# Substitutions in a minibinder against a bacterial peptidase domain protein

The starting design is a 69-residue minibinder with three helices and a short terminal strand. Its target is a bacterial peptidase S24/S26A/S26B/S26C domain-containing protein.

Starting design: DYIEELLRLIERAEAGPADPEARRIFAEMRKVVEPDLREARRALRRWRETGDEEAREQFEDYNNIIYVQ

Target: MAGRATAGRTSGHRRKVGLAVVRGESMEPTLSEGDRLLVSYGAMVRPGQVVVARFPDDTLVIKRAGERRGPRWWLVGDNPGASTDSRHRGAIAPDDVLGVARVRLWPRPRLL

Predicted starting complex, target first:
């Protein structure tokens, strides 16, 4: 079993990119369980991008960035029936939006 | 082994039938990844050759995979 990683503790000074593995169905049909993603940590977030974030319970999540709510981001899954996201937890602080998932690398390469 | 897997996946995507825009994005991201890979490989070699525990810890820092829900 691959070890559980600590996603670049807020500022991620040592590593600029990383590999993430998707769990669950919250981003169907865009992403599926087991998809392997290239994440750019510390990248500027724009509306519509798929991002890695830390939710208030310290769960690492993959969601789509929507509109800003003041300084915070509204993050939602592409599969509303299977996603626990900002509709349930509120807008997410910018420091907790850790990086942008730019591409899926496996099973087939795809821009996100 | 995550570093090697990441590089392999990027290389396959750059060489494969991926959409041309995706290939440009992969190439840009490889430029960001390669310094991290060199550091990780250097740490791994030092650990294998000398048993230096600090080198092992450095390699493991680079070799983490995250799981996202």

The binder's first two helices rest on a largely nonpolar surface that includes target V17, L38, L105 and L111. Its strand, residues 66 to 69, forms backbone hydrogen bonds with target L19, V21, R23, L60 and I62. All structures and binding outcomes here are calculated, and only experiments could confirm them. Residues belong to the binder unless identified as the target's.

## Round 1: L9S, V32L, I66V

Q: L9 touches target L105 and W106, V32 meets target V17, and I66 rests on target A20 and L60. What does replacing all three do?

A: Predicted binding holds steady, so the starting design remains the parent sequence. S9 only grazes target W106, while L32 reaches target L38 and R102. V66 loses target L60 but keeps its backbone bonds. Gains and losses in packing may cancel.

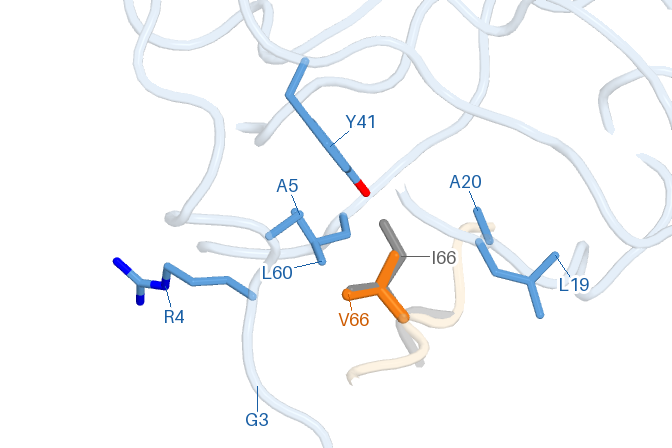
I66V near target L19, A20 and L60, with the old side chain gray, the new one orange and target residues blue. Here and below, any dashes link polar atoms that lie close in one sampled model; the discussion ignores those that don't recur across predictions.

## Round 2: I25V, D61Y

Q: I25 lies against target L111, and D61 in helix 3 has no stable partner. Does shrinking one and enlarging the other matter?

A: The calculation has no clear preference, and neither is kept. V25 still reaches target L111, and Y61 merely brushes target H13, R14 and R15, apparently adding little.

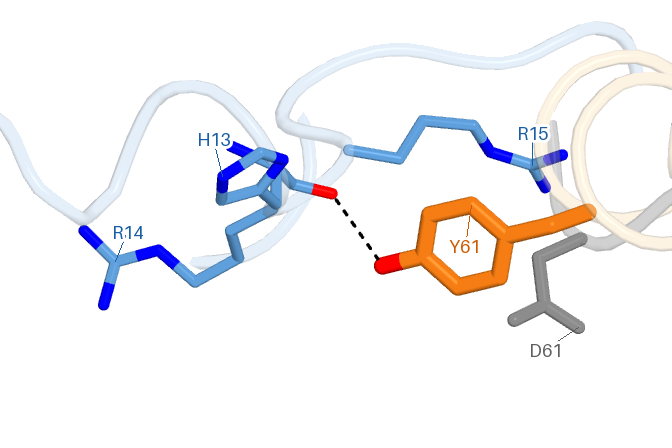
D61Y beside target H13, R14 and R15.

## Round 3: I65L, Y67F

Q: Loop residue I65 touches target L19, and Y67 lies on target V21 and R23. How do two conservative substitutions fare?

A: They tie with the parent sequence in predicted binding and are dropped. L65 adds target V21, and F67 keeps both partners, suggesting that the tyrosine hydroxyl is dispensable.

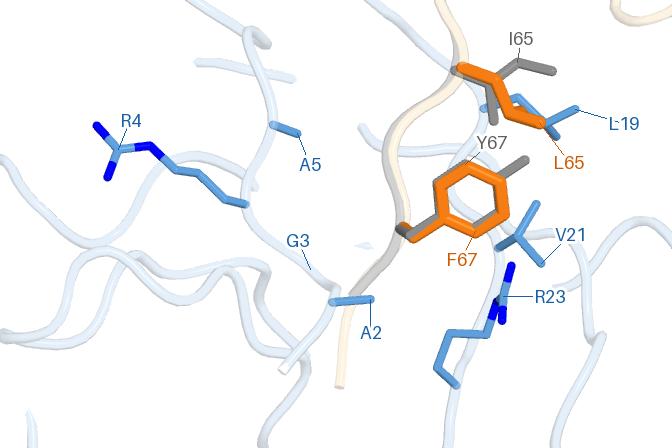
Y67F and I65L with target L19, V21 and R23.

## Round 4: Y2F, R23A

Q: Neither Y2 in helix 1 nor the binder's R23 in helix 2 has a lasting target contact. What follows from making both nonpolar?

A: No real change is predicted, so the parent sequence stands. F2 settles on target V17, G18, L19 and L38, but I10 and A13 lose contacts, possibly offsetting this.

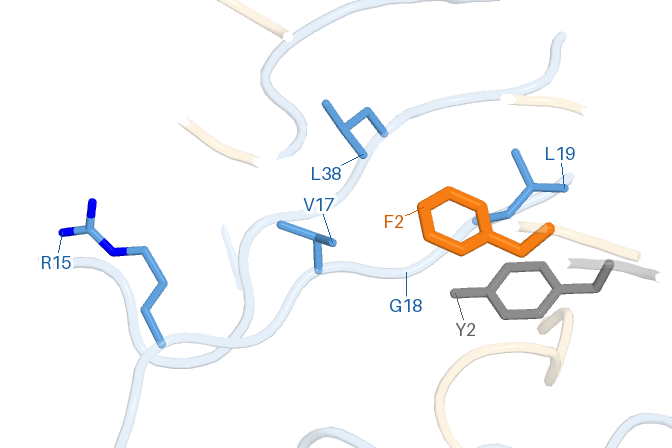
Y2F near target V17, G18, L19 and L38.

## Round 5: D1S, I10V

Q: D1 has no steady partner, while I10 in helix 1 contacts target L38 and L105. What does trimming both do?

A: The pair is computed to be neutral and is set aside. Neither new residue holds a contact, though M29 picks up target L105 and V33 target L38, perhaps compensating.

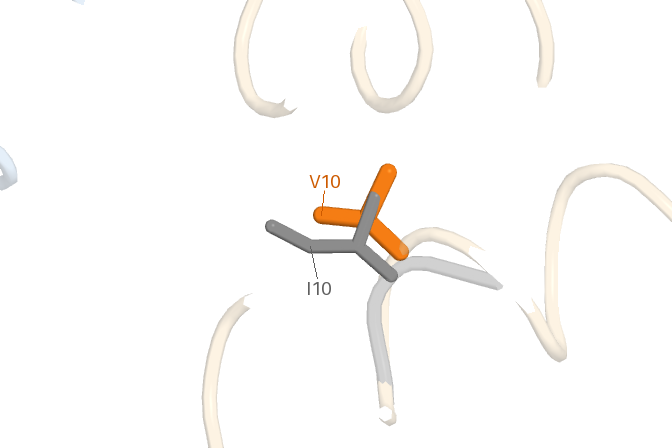
I10V, with the old binder overlaid on the new pose and no target residue close enough to draw.

## Round 6: Y2F, N64D, Q69M

Q: Y2 and N64 lack stable contacts. Q69 touches target T59 and hydrogen-bonds with target L60, I62 and K63. How does this trio compare?

A: It is predicted to bind about equally, and the parent sequence stays. F2 meets target L19, and D64 skims target R15. M69 trades bonds to target I62 and K63 for one to target S26, so the terminus seems adaptable.

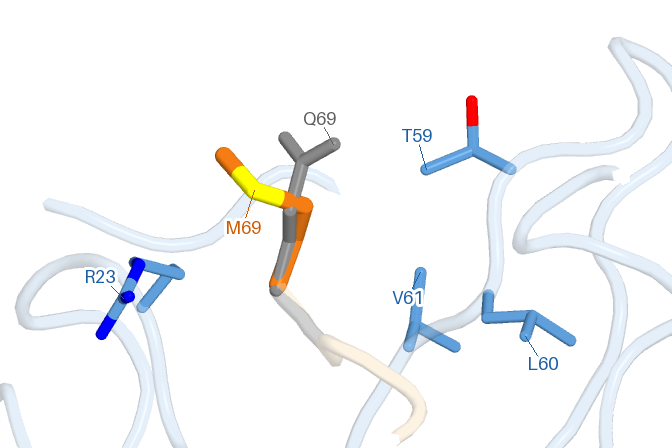
Q69M with target R23, T59, L60 and V61.

## Round 7: D61N, I66T, V68L

Q: D61 is unengaged, I66 touches target A20 and L60, and V68 nestles among target A20, V22, V52 and L60 to I62. What happens when all three change?

A: Modelled binding hardly moves, and none is retained. N61 reaches target H13, T66 loses its packing, and L68 gives up target V22 and V61. The strand's backbone bonds persist, which may explain the tolerance.

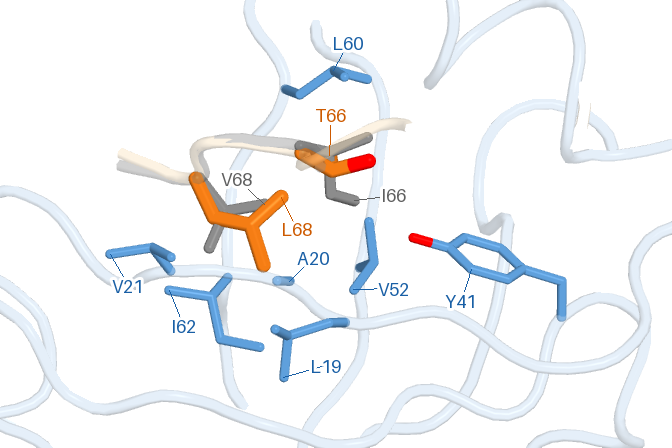
V68L and I66T among target A20, V52, L60 and I62.

## Round 8: Y2A, E5W, D61E

Q: E5 in helix 1 grazes target R36, while Y2 and D61 have no regular partners. What comes of these substitutions?

A: The result is a predicted draw, leaving the parent sequence in place. W5 covers target L19, L105 and W106, A2 meets target L19, and E61 brushes target H13. The binder shifts and I10 and A13 lose contacts, perhaps the price of fitting tryptophan.

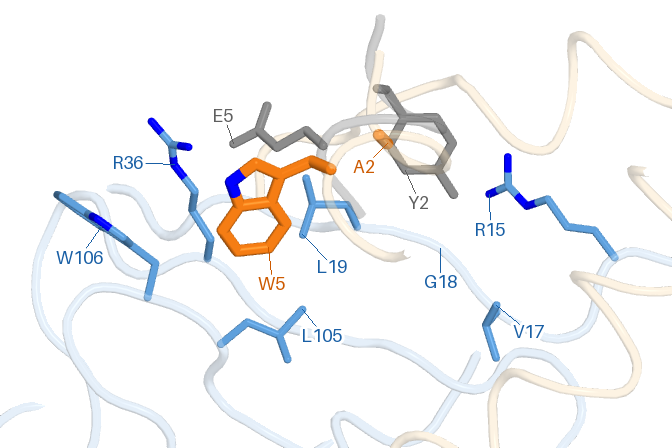
E5W and Y2A near target L19, R36, L105 and W106.

## Round 9: A18V, Y67F

Q: Loop residue A18 holds no target contact, and Y67 rests on target V21 and R23. Does making both more hydrophobic matter?

A: Not appreciably in the calculation, so both are discarded. V18 finds no partner, and F67 again preserves the ring's contacts.

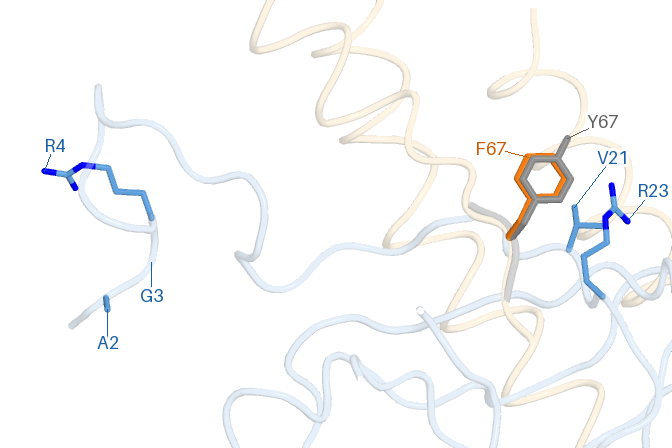
Y67F beside target V21 and R23.

## Round 10: Y2F, A18M

Q: Neither Y2 nor A18 consistently touches the target. How do phenylalanine and methionine fare there?

A: Expected binding is similar, and the parent sequence continues. F2 meets target G18 and L19, while M18 stays free. Any benefit may be offset as I10 loses target L38 and R8 nears the similarly charged target R36.

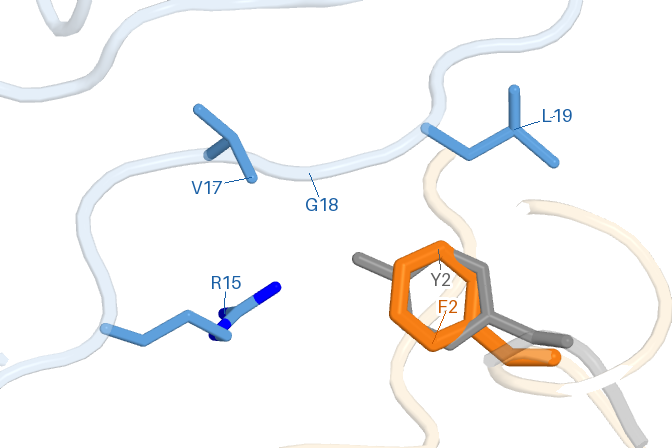
Y2F with target R15, V17, G18 and L19.

## Round 11: M29Y, D36E

Q: In helix 2, M29 contacts target L38 and R102, and D36 skims target R15, K16 and V17. What do a ring and a longer acid bring?

A: A large predicted gain makes this the new parent sequence. Y29 lies against target V17, L38 and V103, while E36 still only skims its neighbors. L6 gains target V17 and G18, and L9 gains target R36. The ring plausibly fills the nonpolar patch and helps seat helix 1, though neither substitution is tested alone.

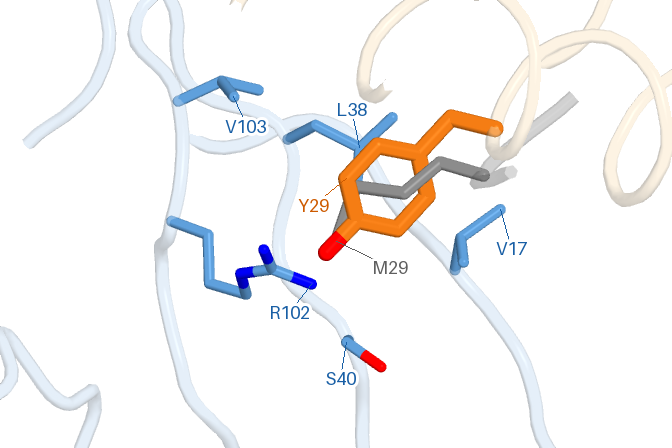
M29Y among target V17, L38, R102 and V103.

## Round 12: I10V, Y62L, N64S

Q: I10 touches target L38 and L105, Y62 in helix 3 lacks a steady partner, and loop residue N64 grazes target L19. How do three smaller side chains compare?

A: The variant is predicted to bind better and becomes the parent sequence. V10 keeps target L105. L62 leans on target R15, and S64 hydrogen-bonds to it. Arginine offers both a hydrocarbon stem and polar groups, so this pairing may explain the gain, although the three effects cannot be separated.

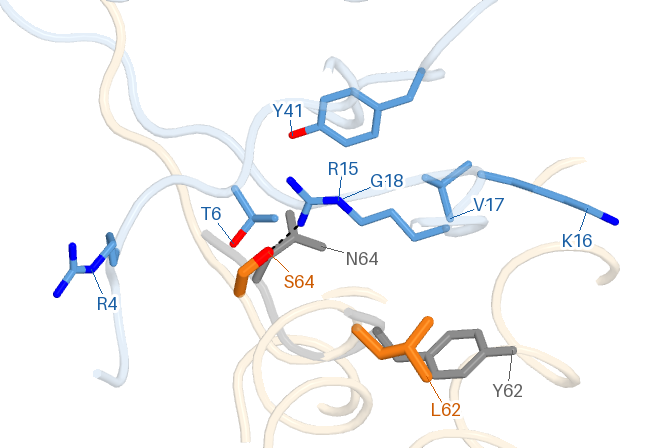
N64S and Y62L near target R15, K16 and V17.

## Round 13: V32I, D61E, N63D

Q: V32 touches target K16 and V17, and N63 is free. D61 now contacts target H13 and forms a salt bridge and a backbone hydrogen bond with target R15. What do close chemical relatives do here?

A: They leave predicted binding level and are not adopted. I32 keeps both partners, and D63 gains none. E61 loses only the salt bridge, which therefore seems nonessential.

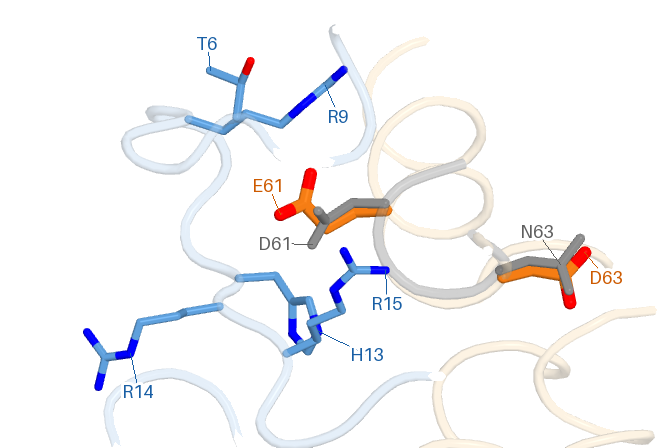
D61E and N63D near target H13, R14 and R15.

## Round 14: Y29M, V68T

Q: Y29 sits on target V17, L38 and V103, and V68 among target V22, V52 and L60 to I62. What results from restoring methionine and introducing threonine?

A: The pair is strongly disfavored by the calculation and is dropped. M29 trades target V17 for target R102. T68 keeps its backbone bonds but loses target V22 and V52, and D61's salt bridge disappears. Removing the ring, placing a hydroxyl in a nonpolar pocket, or both could be responsible.

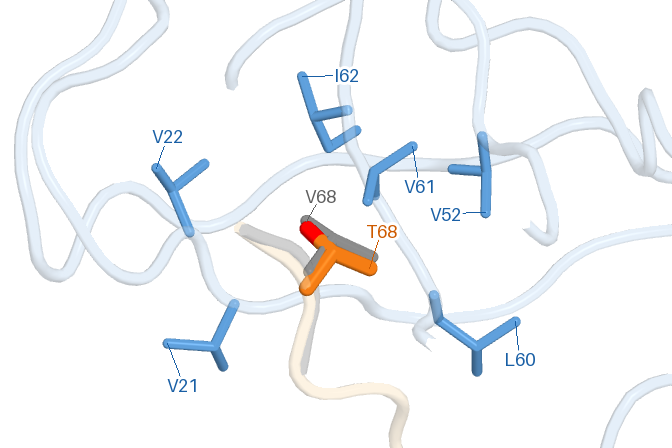
V68T among target V22, V52, L60 and I62.

## Round 15: V32I, D61E

Q: V32 rests on target K16 and V17, and D61 engages target H13 and R15. What if both grow while N63 stays?

A: Computed binding is much the same, so the parent sequence is kept. I32 retains its contacts. E61 loses target H13 and the salt bridge, but lies along target R15 with the backbone bond intact, which may suffice.

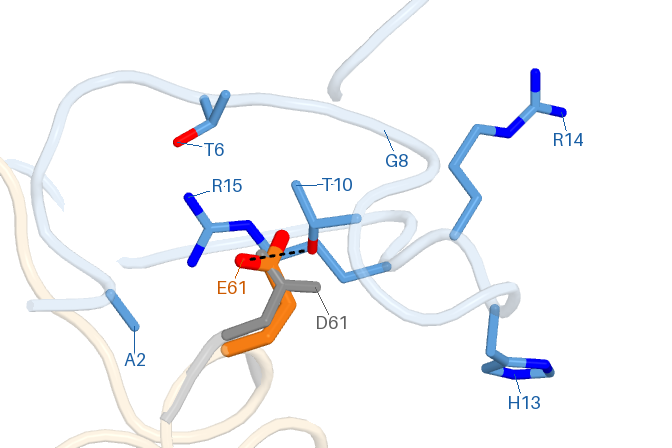
D61E beside target H13, R14 and R15.

## Round 16: A13I, I65E

Q: A13 in helix 1 touches target P109, and I65 covers target L19 and V21. What do added bulk and a new charge do?

A: This variant is predicted to bind far worse and is rejected. Its placement on the target is too uncertain for contacts to explain why. Isoleucine might crowd target P109, or glutamate might be costly to bury against nonpolar side chains.

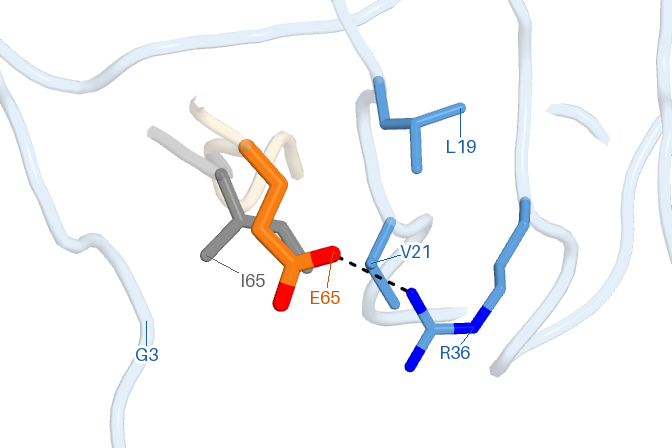
I65E with target L19, V21 and R36.

## The final design

The best design overall comes from round 12. It carries I10V, M29Y, D36E, Y62L and N64S, and is predicted to bind far better than the start.

Final sequence: DYIEELLRLVERAEAGPADPEARRIFAEYRKVVEPELREARRALRRWRETGDEEAREQFEDLNSIIYVQ

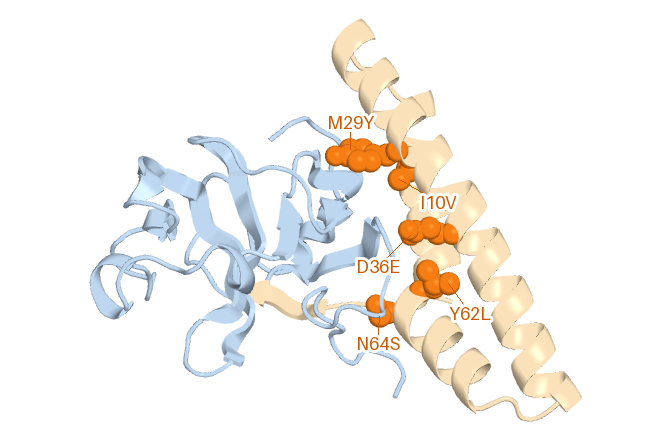
The final complex, with the target pale blue, the binder pale orange and side chains that differ from the start as orange spheres.

## What this target wants from a binder

The predictions favor a strand at binder positions 66 to 69 that pairs with the target's backbone, with nonpolar side chains at 65 and 68 and an aromatic ring at 67. Leucine is tolerated at 65 and 68, while 66 and 69 accept changes in polarity.

On the helices, they favor tyrosine at 29 against target V17, L38 and V103, together with glutamate at 36, which in the final model hydrogen-bonds to the backbone of target K16 and V17. L6, L9 and F26 extend the nonpolar face, and leucine at 62 with serine at 64 appears to suit target R15.

The calculations argue against Y29M with V68T, and A13I with I65E. The cautious reading is to keep the ring at 29, keep 13 small, and avoid polar groups at 65 and 68. Extra hydrophobic contacts at 2 and 5 bring no predicted advantage in the combinations tried.